The target is a TIGR03899 family protein from Motilimonas.

Target sequence: MAPTTRIAPLNNDSGPASTQSKTVELANAYGVGARLTKEQPFNIAQRAKKRIAMEAIKKQENLEQIMLLAYQECNSDDAAGEVDPDWMTAYLRLAEEICGNNMKALWAKILAQEITSPGSFSVKSLETLKKMTQREAGVFQRCCNLSCMFSGDSGHKVITGYVRPPSSMQLFSRPDVAKLSLGKFRFPYSNILMLADLGLIYPSELESGEMQPGQELKLNCNDHMISLAANGKKLKLYYYKFTPVGNELASLIPAEMEAAYIKALTELLERNFQVASGIETSS

Starting minibinder: DDDDDDDEEFLRFFRRMSRRRLLRLIRIVYRHMIRVWRRFGGGNEEGREEFRSMWPIFRALVREFLRQ

Predicted structure:
């Protein structure tokens, strides 16, 4: 299809990049610069109508670019599912405002995945993604790098430690609780609060159910498999859990296992669990 | 480790919030601080370090809530 119509910047070289010069440039680019330059002949109502019409053109261009990218994503052999019209309407309304090329590609991937597997993304997930800054997305990616999935349970979790129940004999001054500081892996508590406010993780640290001695739990930590078997009674894991929105958006993130975290977690857990790594060299 | 990302986003994060959302986060942090204190008491260095790391966050939230 023909390339997007792009209005060349007006030759408005007012000198070096002053903040006032930038203000004029931005105001003109968004159709609100009439009072910052020479007097305009049209009244404010006419200027508003023109701005709204130009916005509609930009939104149409954004959507058409996204649809081309989504079409390109869909050249697999996967059969198409039926996309809910209410979902599609919400998707279009959000996507039409997406101007950045990387974000357009991501939104195209979302549509392609929804066509292949309807129900992959809730509207709430789309709304959350739209409001995330690049910095917040980076924080979320670091969270995904620390996450794992428990066998028999869906959803990402970030393990922070375990509780070892008090023995009937307390021979040492060591605590009954063992915890990792996620801040050591560039994920401080402020990042947890940020993601919780975005609705990507639950804000409260949770406890697993009690694990019976010898009970096995398998962890899939971004394709690194760990098997845990409890050595003692009433052991529980501590973790943060992703929300449904968080799990859906995690599928878009190219997350990679954080080796330093896995090493530290393994060393911590070995005190009260038998720990076996699924990725071992047999040589 | 430059904390610039976390510090600036952390400050902007709170300034963009309504009083209601700030109050919700204050309650969340407060409950977490109490849970950490109960789990560890005062006798565990990991618990004291976790508690100390939360205190500046709690103060910042309360300060912003009161500013609004």
């Amino acid at each position: 299809m023909a390339p997007t119509t792009r209005i060349a910047p007006l030759n408005n070289d007012s000198g070096p990049a002053s903040t006032q010069s930038k203000t004029v440039e931005l105001a003109n680019a968004y159709g609100v610069g009439a009072r910052l330059t020479k007097e305009q002949p049209f009244n404010i109502a006419q200027r508003a109508k023109k701005r709204i019409a130009m916005e509609a053109i930009k939104k149409q261009e954004n959507l058409e670019q996204i649809m081309l990218l989504a079409y390109q994503e869909c050249n697999s052999d996967d059969a198409a599912g039926e996309v809910d019209p209410d979902w599609m309407t919400a998707y279009l309304r959000l996507a039409e405002e997406i101007c950045g090329n990387n974000m357009k590609a991501l939104w195209a991937k979302i549509l392609a995945q929804e066509i292949t597997s309807p129900g992959s993304f809730s509207v709430k997930s789309l709304e959350t993604l739209k409001k995330m800054t690049q910095r917040e997305a980076g924080v979320f990616q670091r969270c995904c790098n620390l996450s794992c999935m428990f066998s028999g349970d869906s959803g990402h979790k970030v393990i922070t430690g375990y509780v070892r129940p008090p023995s009937s004999m307390q021979l040492f001054s060591r605590p009954d609780v063992a915890k990792l500081s996620l801040g050591k892996f560039r994920f401080p508590y402020s990042n947890i609060l940020m993601l919780a406010d975005l609705g990507l993780i639950y804000p409260s640290e949770l406890e697993s159910g009690e694990m019976q001695p010898g009970q096995e739990l398998k962890l899939n930590c971004n394709d690194h498999m760990i098997s845990l078997a409890a050595n003692g009674k009433k052991l529980k894991l501590y973790y943060y859990k992703f929300t449904p929105v968080g799990n859906e958006l995690a599928s878009l993130i190219p997350a990679e296992m954080e080796a330093a975290y896995i090493k530290a977690l393994t060393e911590l857990l070995e005190r009260n669990f038998q720990v076996a790594s699924g990725i071992e060299t047999s040589s | 480790d430059d904390d610039d990302d976390d510090d600036e986003e952390f400050l902007r994060f709170f300034r963009r919030m309504s009083r209601r959302r700030l109050l919700r986060l204050i309650r969340i942090v407060y409950r977490h601080m109490i849970r950490v204190w109960r789990r560890f008491g005062g006798g565990n260095e990991e618990g004291r370090e976790e508690f100390r790391s939360m205190w500046p966050i709690f103060r910042a939230l309360v300060r912003e809530f009161l500013r609004q």

All structures and binding outcomes here are computed, and none has been checked by experiment.

## Step 1: F40H

Binder Phe40, on helix 2, rests against target Val177 and Lys179. What does a smaller, more polar ring do here?

Prediction: F40H improves binding and becomes the baseline. His40 keeps only the Val177 contact, so a large hydrophobic ring may be unnecessary beside the charged lysine.

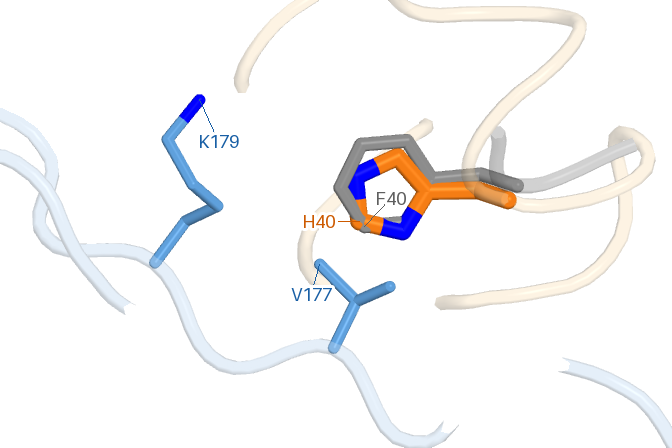
F40H near target Val177 and Lys179, with the old side chain gray, the new one orange and target residues blue. Here and below, any dashes link polar atoms that lie close in one sampled model; only those that persist from model to model count as bonds in the text.

## Step 2: E46V + E50Y

On binder helix 3, Glu46 grazes target Lys179, while Glu50 forms a salt bridge with it and lies near target Glu205, a like charge. What if both acids go?

Prediction: Binding is greatly reduced, and the baseline stays. The variant cannot be placed reliably. Losing the salt bridge is a plausible cause, though neither substitution is isolated.

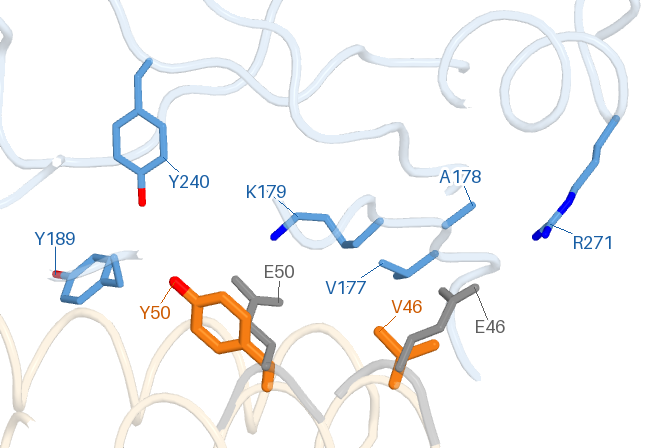
E46V + E50Y, overlaid on the earlier pose, near target Val177, Ala178, Lys179 and Tyr189.

## Step 3: R35H + R39A

On binder helix 2, Arg35 brushes target Ser204. Arg39 pairs with target Glu205 and leans on Tyr238, close to the like-charged Lys179. How does replacing both arginines play out?

Prediction: The pair is deleterious and is dropped. No dependable pose emerges, but Arg39 had more to lose, and alanine offers neither its reach nor its charge.

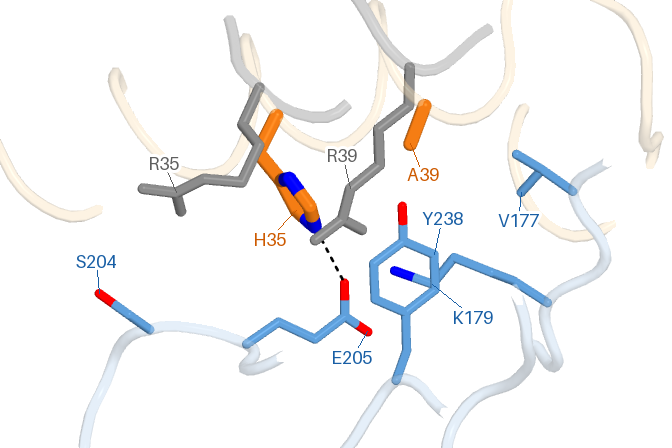
R35H + R39A near target Lys179, Ser204, Glu205 and Tyr238.

## Step 4: R35Q

Binder Arg35, with its faint contact to target Ser204, now changes alone. What follows from a neutral amide?

Prediction: R35Q strengthens binding and is kept. Gln35 only skims target Glu205. Elsewhere, binder Leu25 meets target Leu193 and Asp197, and binder His32 hydrogen-bonds to target Tyr189, while binder Phe13 leaves target Met194. The benefit may come from helix 2 settling differently.

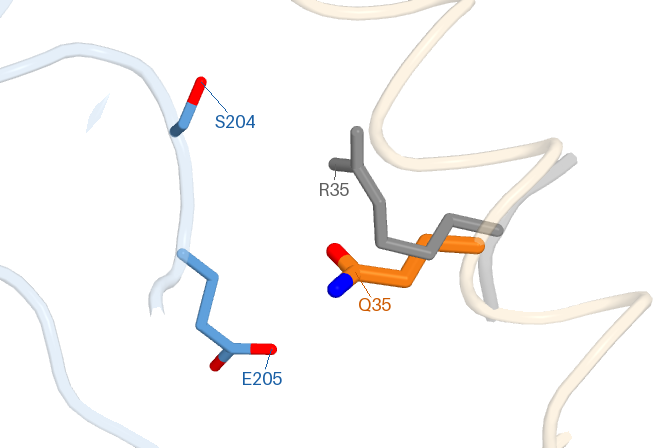
R35Q near target Ser204 and Glu205.

## Step 5: E9W

Binder Glu9, on helix 1, forms a salt bridge with target Arg135. How does an aromatic ring compare?

Prediction: E9W is neutral, so the baseline stands. Trp9 lies against Arg135, perhaps making up for the lost charge pair. Binder His32 also trades its hydrogen bonds to target Tyr189 and Pro203 for one to Tyr240.

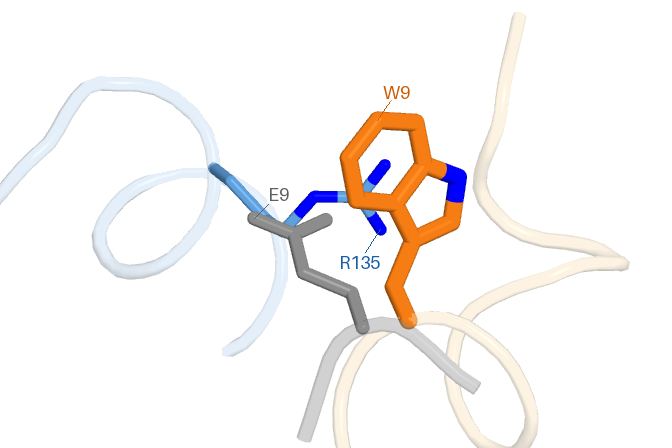
E9W beside target Arg135.

## Step 6: D1S + D7W + R31L

Binder Asp7, on helix 1, hydrogen-bonds to target Ser190. Asp1 in the terminal loop and Arg31 on helix 2 have no lasting target contact. What do these substitutions do together?

Prediction: They impair binding and are discarded. None of the new residues engages the target. The Ser190 bond disappears, as does the bond from binder His32 to the target Pro203 backbone. These losses may outweigh new packing against target Met194 and Tyr240.

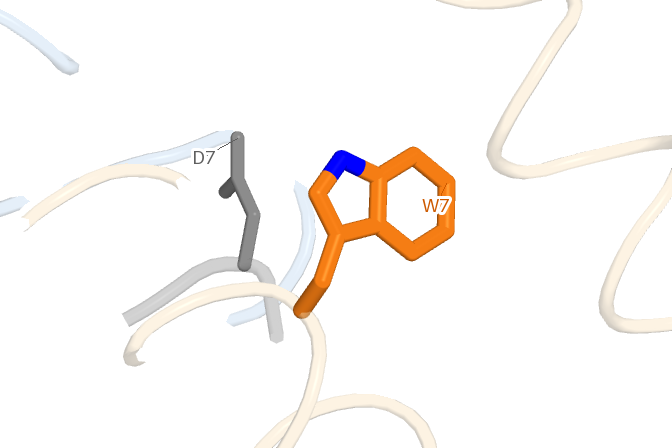
D7W, with the old binder overlaid on the new pose and no target residue near enough to draw.

## Step 7: D6E

Binder Asp6, on helix 1, makes a salt bridge with target Arg135. Does a longer acid change anything?

Prediction: Binding is unchanged, and Asp6 stays. Glu6 holds no target contact, which suggests that this bridge contributes little.

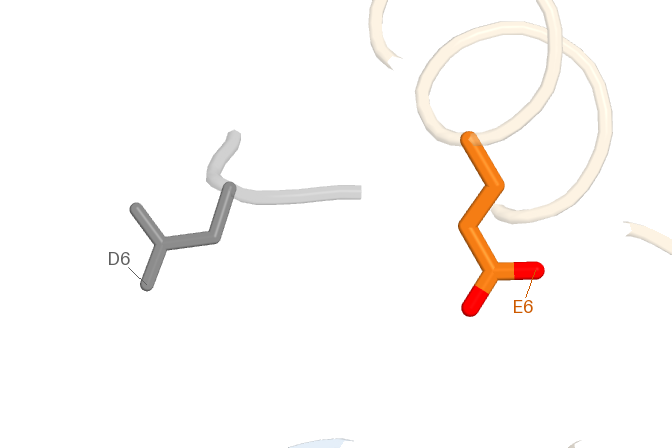
D6E, with the old binder overlaid on the new pose and no target residue in drawing range.

## Step 8: F13Y + R16N

In the baseline, neither Phe13 on binder helix 1 nor Arg16 in the following loop stays in contact with the target. What happens with a tyrosine and an asparagine?

Prediction: The pair is beneficial and becomes the baseline. Tyr13 nestles against target Glu136 and Met194 and hydrogen-bonds to Glu136, while Asn16 stays clear. A ring with a polar tip seems suited to this mixed patch, although the two substitutions are not separated.

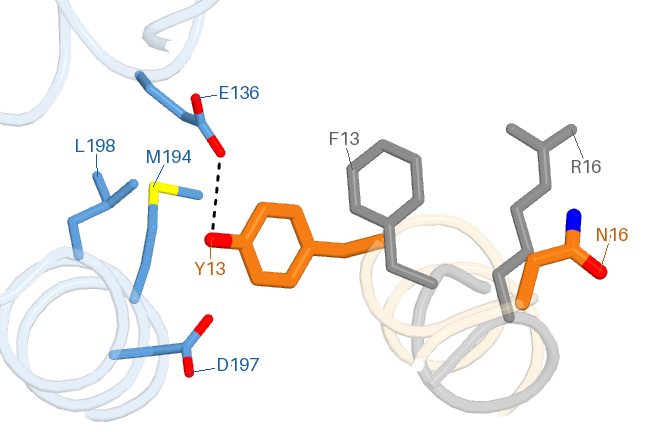
F13Y + R16N near target Glu136, Met194, Asp197 and Leu198.

## Step 9: E46I

Binder Glu46 lightly brushes the target strand at Val177, Ala178 and Lys179. How does a branched hydrophobic residue fare?

Prediction: E46I is neutral and is not adopted. Ile46 only grazes Val177 and Lys179, apparently adding little, and binder Glu9 loses its salt bridge to target Arg135.

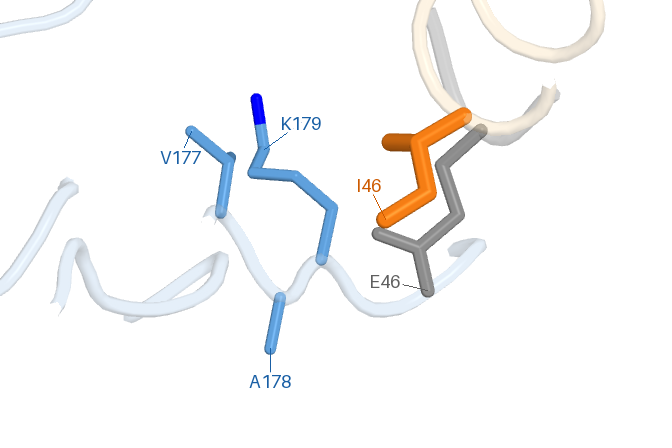
E46I beside target Val177, Ala178 and Lys179.

## Step 10: F10L + M17F + R39Q

Binder Phe10, on helix 1, sits against target Ser190, and loop residue Met17 skims target Asp197. Binder Arg39 bonds to both the side chain and backbone of target Glu205 and rests on Tyr238. What comes of changing all three?

Prediction: The variant is inferior by the score and is set aside. Gln39 keeps Tyr238 and hydrogen-bonds to target Lys179, but gives up Glu205. Leu10 loses Ser190, Phe17 remains marginal, and binder Tyr13 loses its packing with target Glu136. Any of these losses could contribute.

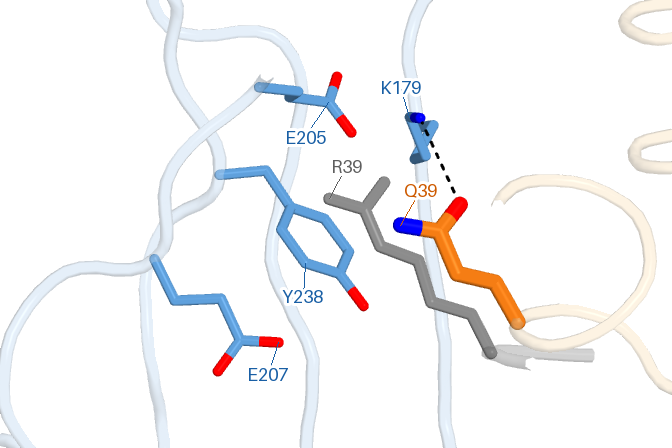
R39Q near target Lys179, Glu205, Glu207 and Tyr238.

## Step 11: R24M + R39N

On binder helix 2, Arg24 forms a salt bridge with target Asp197, as Arg39 does with target Glu205. What is the effect of neutralizing both?

Prediction: Binding weakens, and the baseline is retained. Met24 makes no lasting contact. Asn39 touches target Val177 and hydrogen-bonds to Tyr238, but both bridges are gone, and helix 2 loses other contacts with target Tyr189, Leu193 and Asp197. The arginines may help seat this helix.

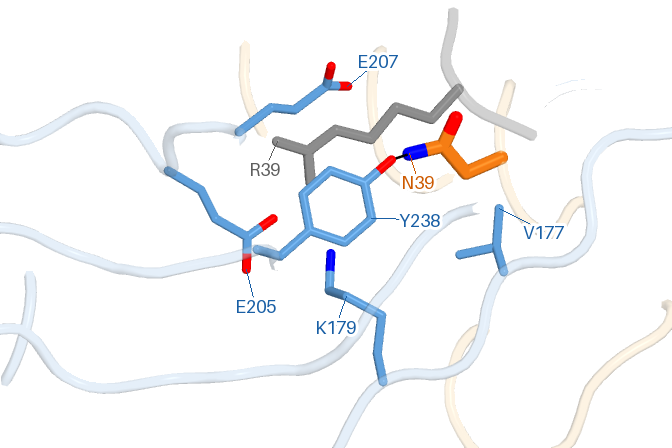
R39N near target Val177, Lys179, Glu205, Glu207 and Tyr238.

## Step 12: L25H + R39K

Binder Leu25, on helix 2, lies against target Leu193 and Asp197, while Arg39 holds target Glu205 and Tyr238. What about a polar ring at the first position and a different positive residue at the second?

Prediction: The pair severely impairs binding and is dropped. There is no trustworthy pose to inspect. Histidine may disrupt the leucine contact, and lysine lacks arginine's flat hydrogen-bonding group, but their effects cannot be told apart.

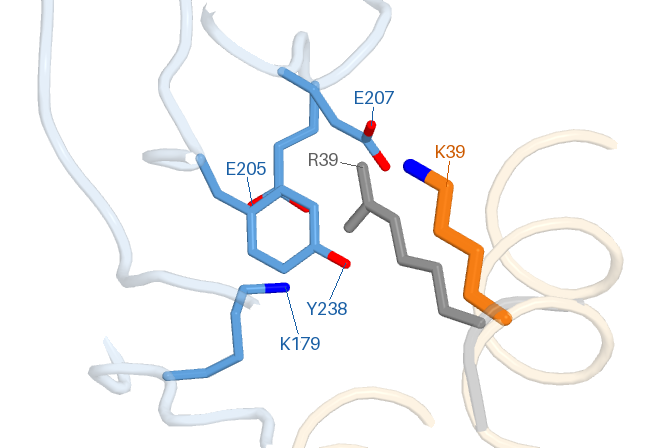
R39K near target Lys179, Glu205, Glu207 and Tyr238.

## Step 13: E46I + E49R

Binder Glu46 still grazes target Val177 to Lys179, and Glu49, also on helix 3, has no regular partner. How does the isoleucine do alongside an arginine?

Prediction: Binding improves, and both substitutions join the baseline. Ile46 now sits firmly against Val177 and Lys179. Arg49 hydrogen-bonds to the Lys179 backbone and lies along target Ser181. Since E46I alone is neutral, Arg49 appears to make the difference, possibly by drawing Ile46 closer.

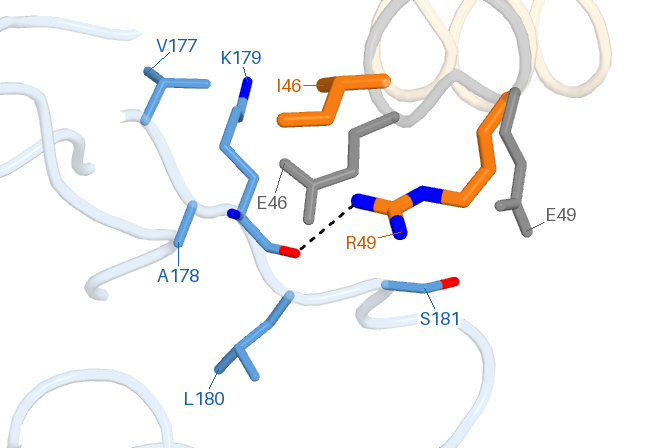
E46I + E49R along target Val177, Ala178, Lys179, Leu180 and Ser181.

## Step 14: F10H + F14Y + H32N

Binder Phe10 touches target Ser190, while Phe14, also on helix 1, has no stable contact. On helix 2, binder His32 rests on target Tyr189 and hydrogen-bonds to it and to the Pro203 backbone. What does this more polar set do?

Prediction: It is superior by the score and is carried forward. Asn32 gives up the ring packing but keeps those hydrogen bonds and adds target Ser204. His10 retains Ser190, and Tyr14 brushes target Ser190 and Leu193. Binder Glu9 and Ile46 also gain contacts. Closer polar matching may explain the result, with no single substitution isolated.

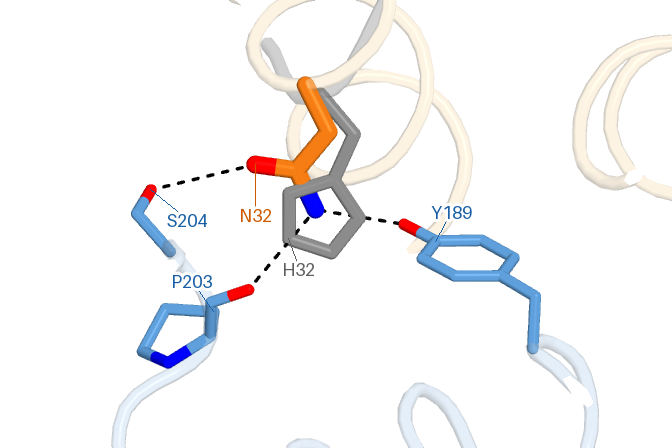
H32N among target Tyr189, Pro203 and Ser204.

## Step 15: R21E + R24Y

Binder Arg21 and Arg24, on helix 2, both form salt bridges with target Asp197. What happens with an acid and an aromatic in their place?

Prediction: Binding is sharply reduced, and the baseline stays. No credible pose is found. The likely cause is the loss of both bridges, compounded by repulsion between Glu21 and Asp197.

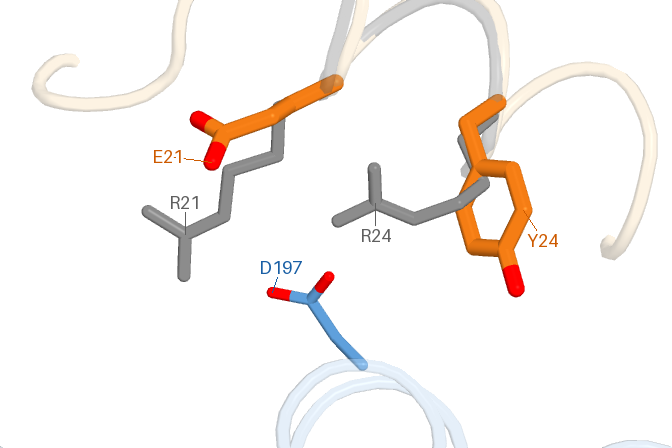
R21E + R24Y, overlaid on the earlier pose, near target Asp197.

## What the predictions favor

The best design comes from step 14 and carries F10H + F13Y + F14Y + R16N + H32N + R35Q + F40H + E46I + E49R. It is predicted to bind far better than the start, with a confidently modelled interface.

Final sequence: DDDDDDDEEHLRYYRNMSRRRLLRLIRIVYRNMIQVWRRHGGGNEIGRREFRSMWPIFRALVREFLRQ

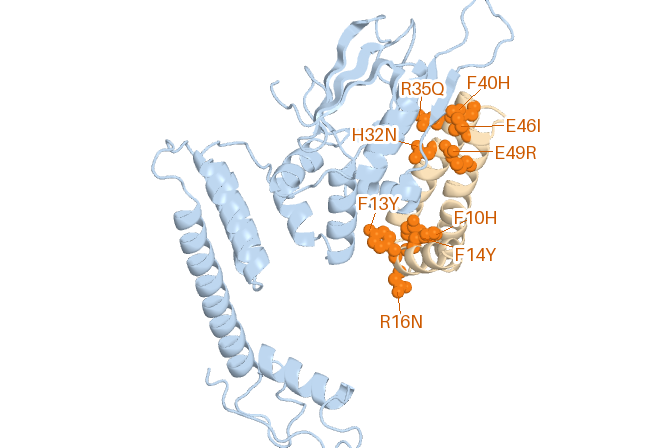
The final complex, with the target pale blue, the binder pale orange and side chains that differ from the start as orange spheres.

The predictions favor a hydrophobic center: binder Leu25, Ile28, Val29, Met54 and Ile57 covering the patch around target Tyr189 and Leu193. Charged residues flank it, with binder Arg21 and Arg24 facing target Asp197, binder Arg39 facing target Glu205 and Glu207, and binder Glu50 facing target Lys179.

Polar surfaces appear to suit hydrogen-bonding side chains: binder Tyr13 at target Glu136, binder Asn32 among target Tyr189, Pro203 and Ser204, and binder Gln35 at the target Glu205 backbone. Binder His40 is favored over phenylalanine, and binder Ile46 with Arg49 suits the target stretch from Val177 to Ser181.

Avoid stripping the flanking charges or making Leu25 polar. Every variant that replaces Arg39 is predicted to bind worse, even with lysine, though these warnings all rest on combined substitutions. The salt bridges to target Arg135 seem more negotiable.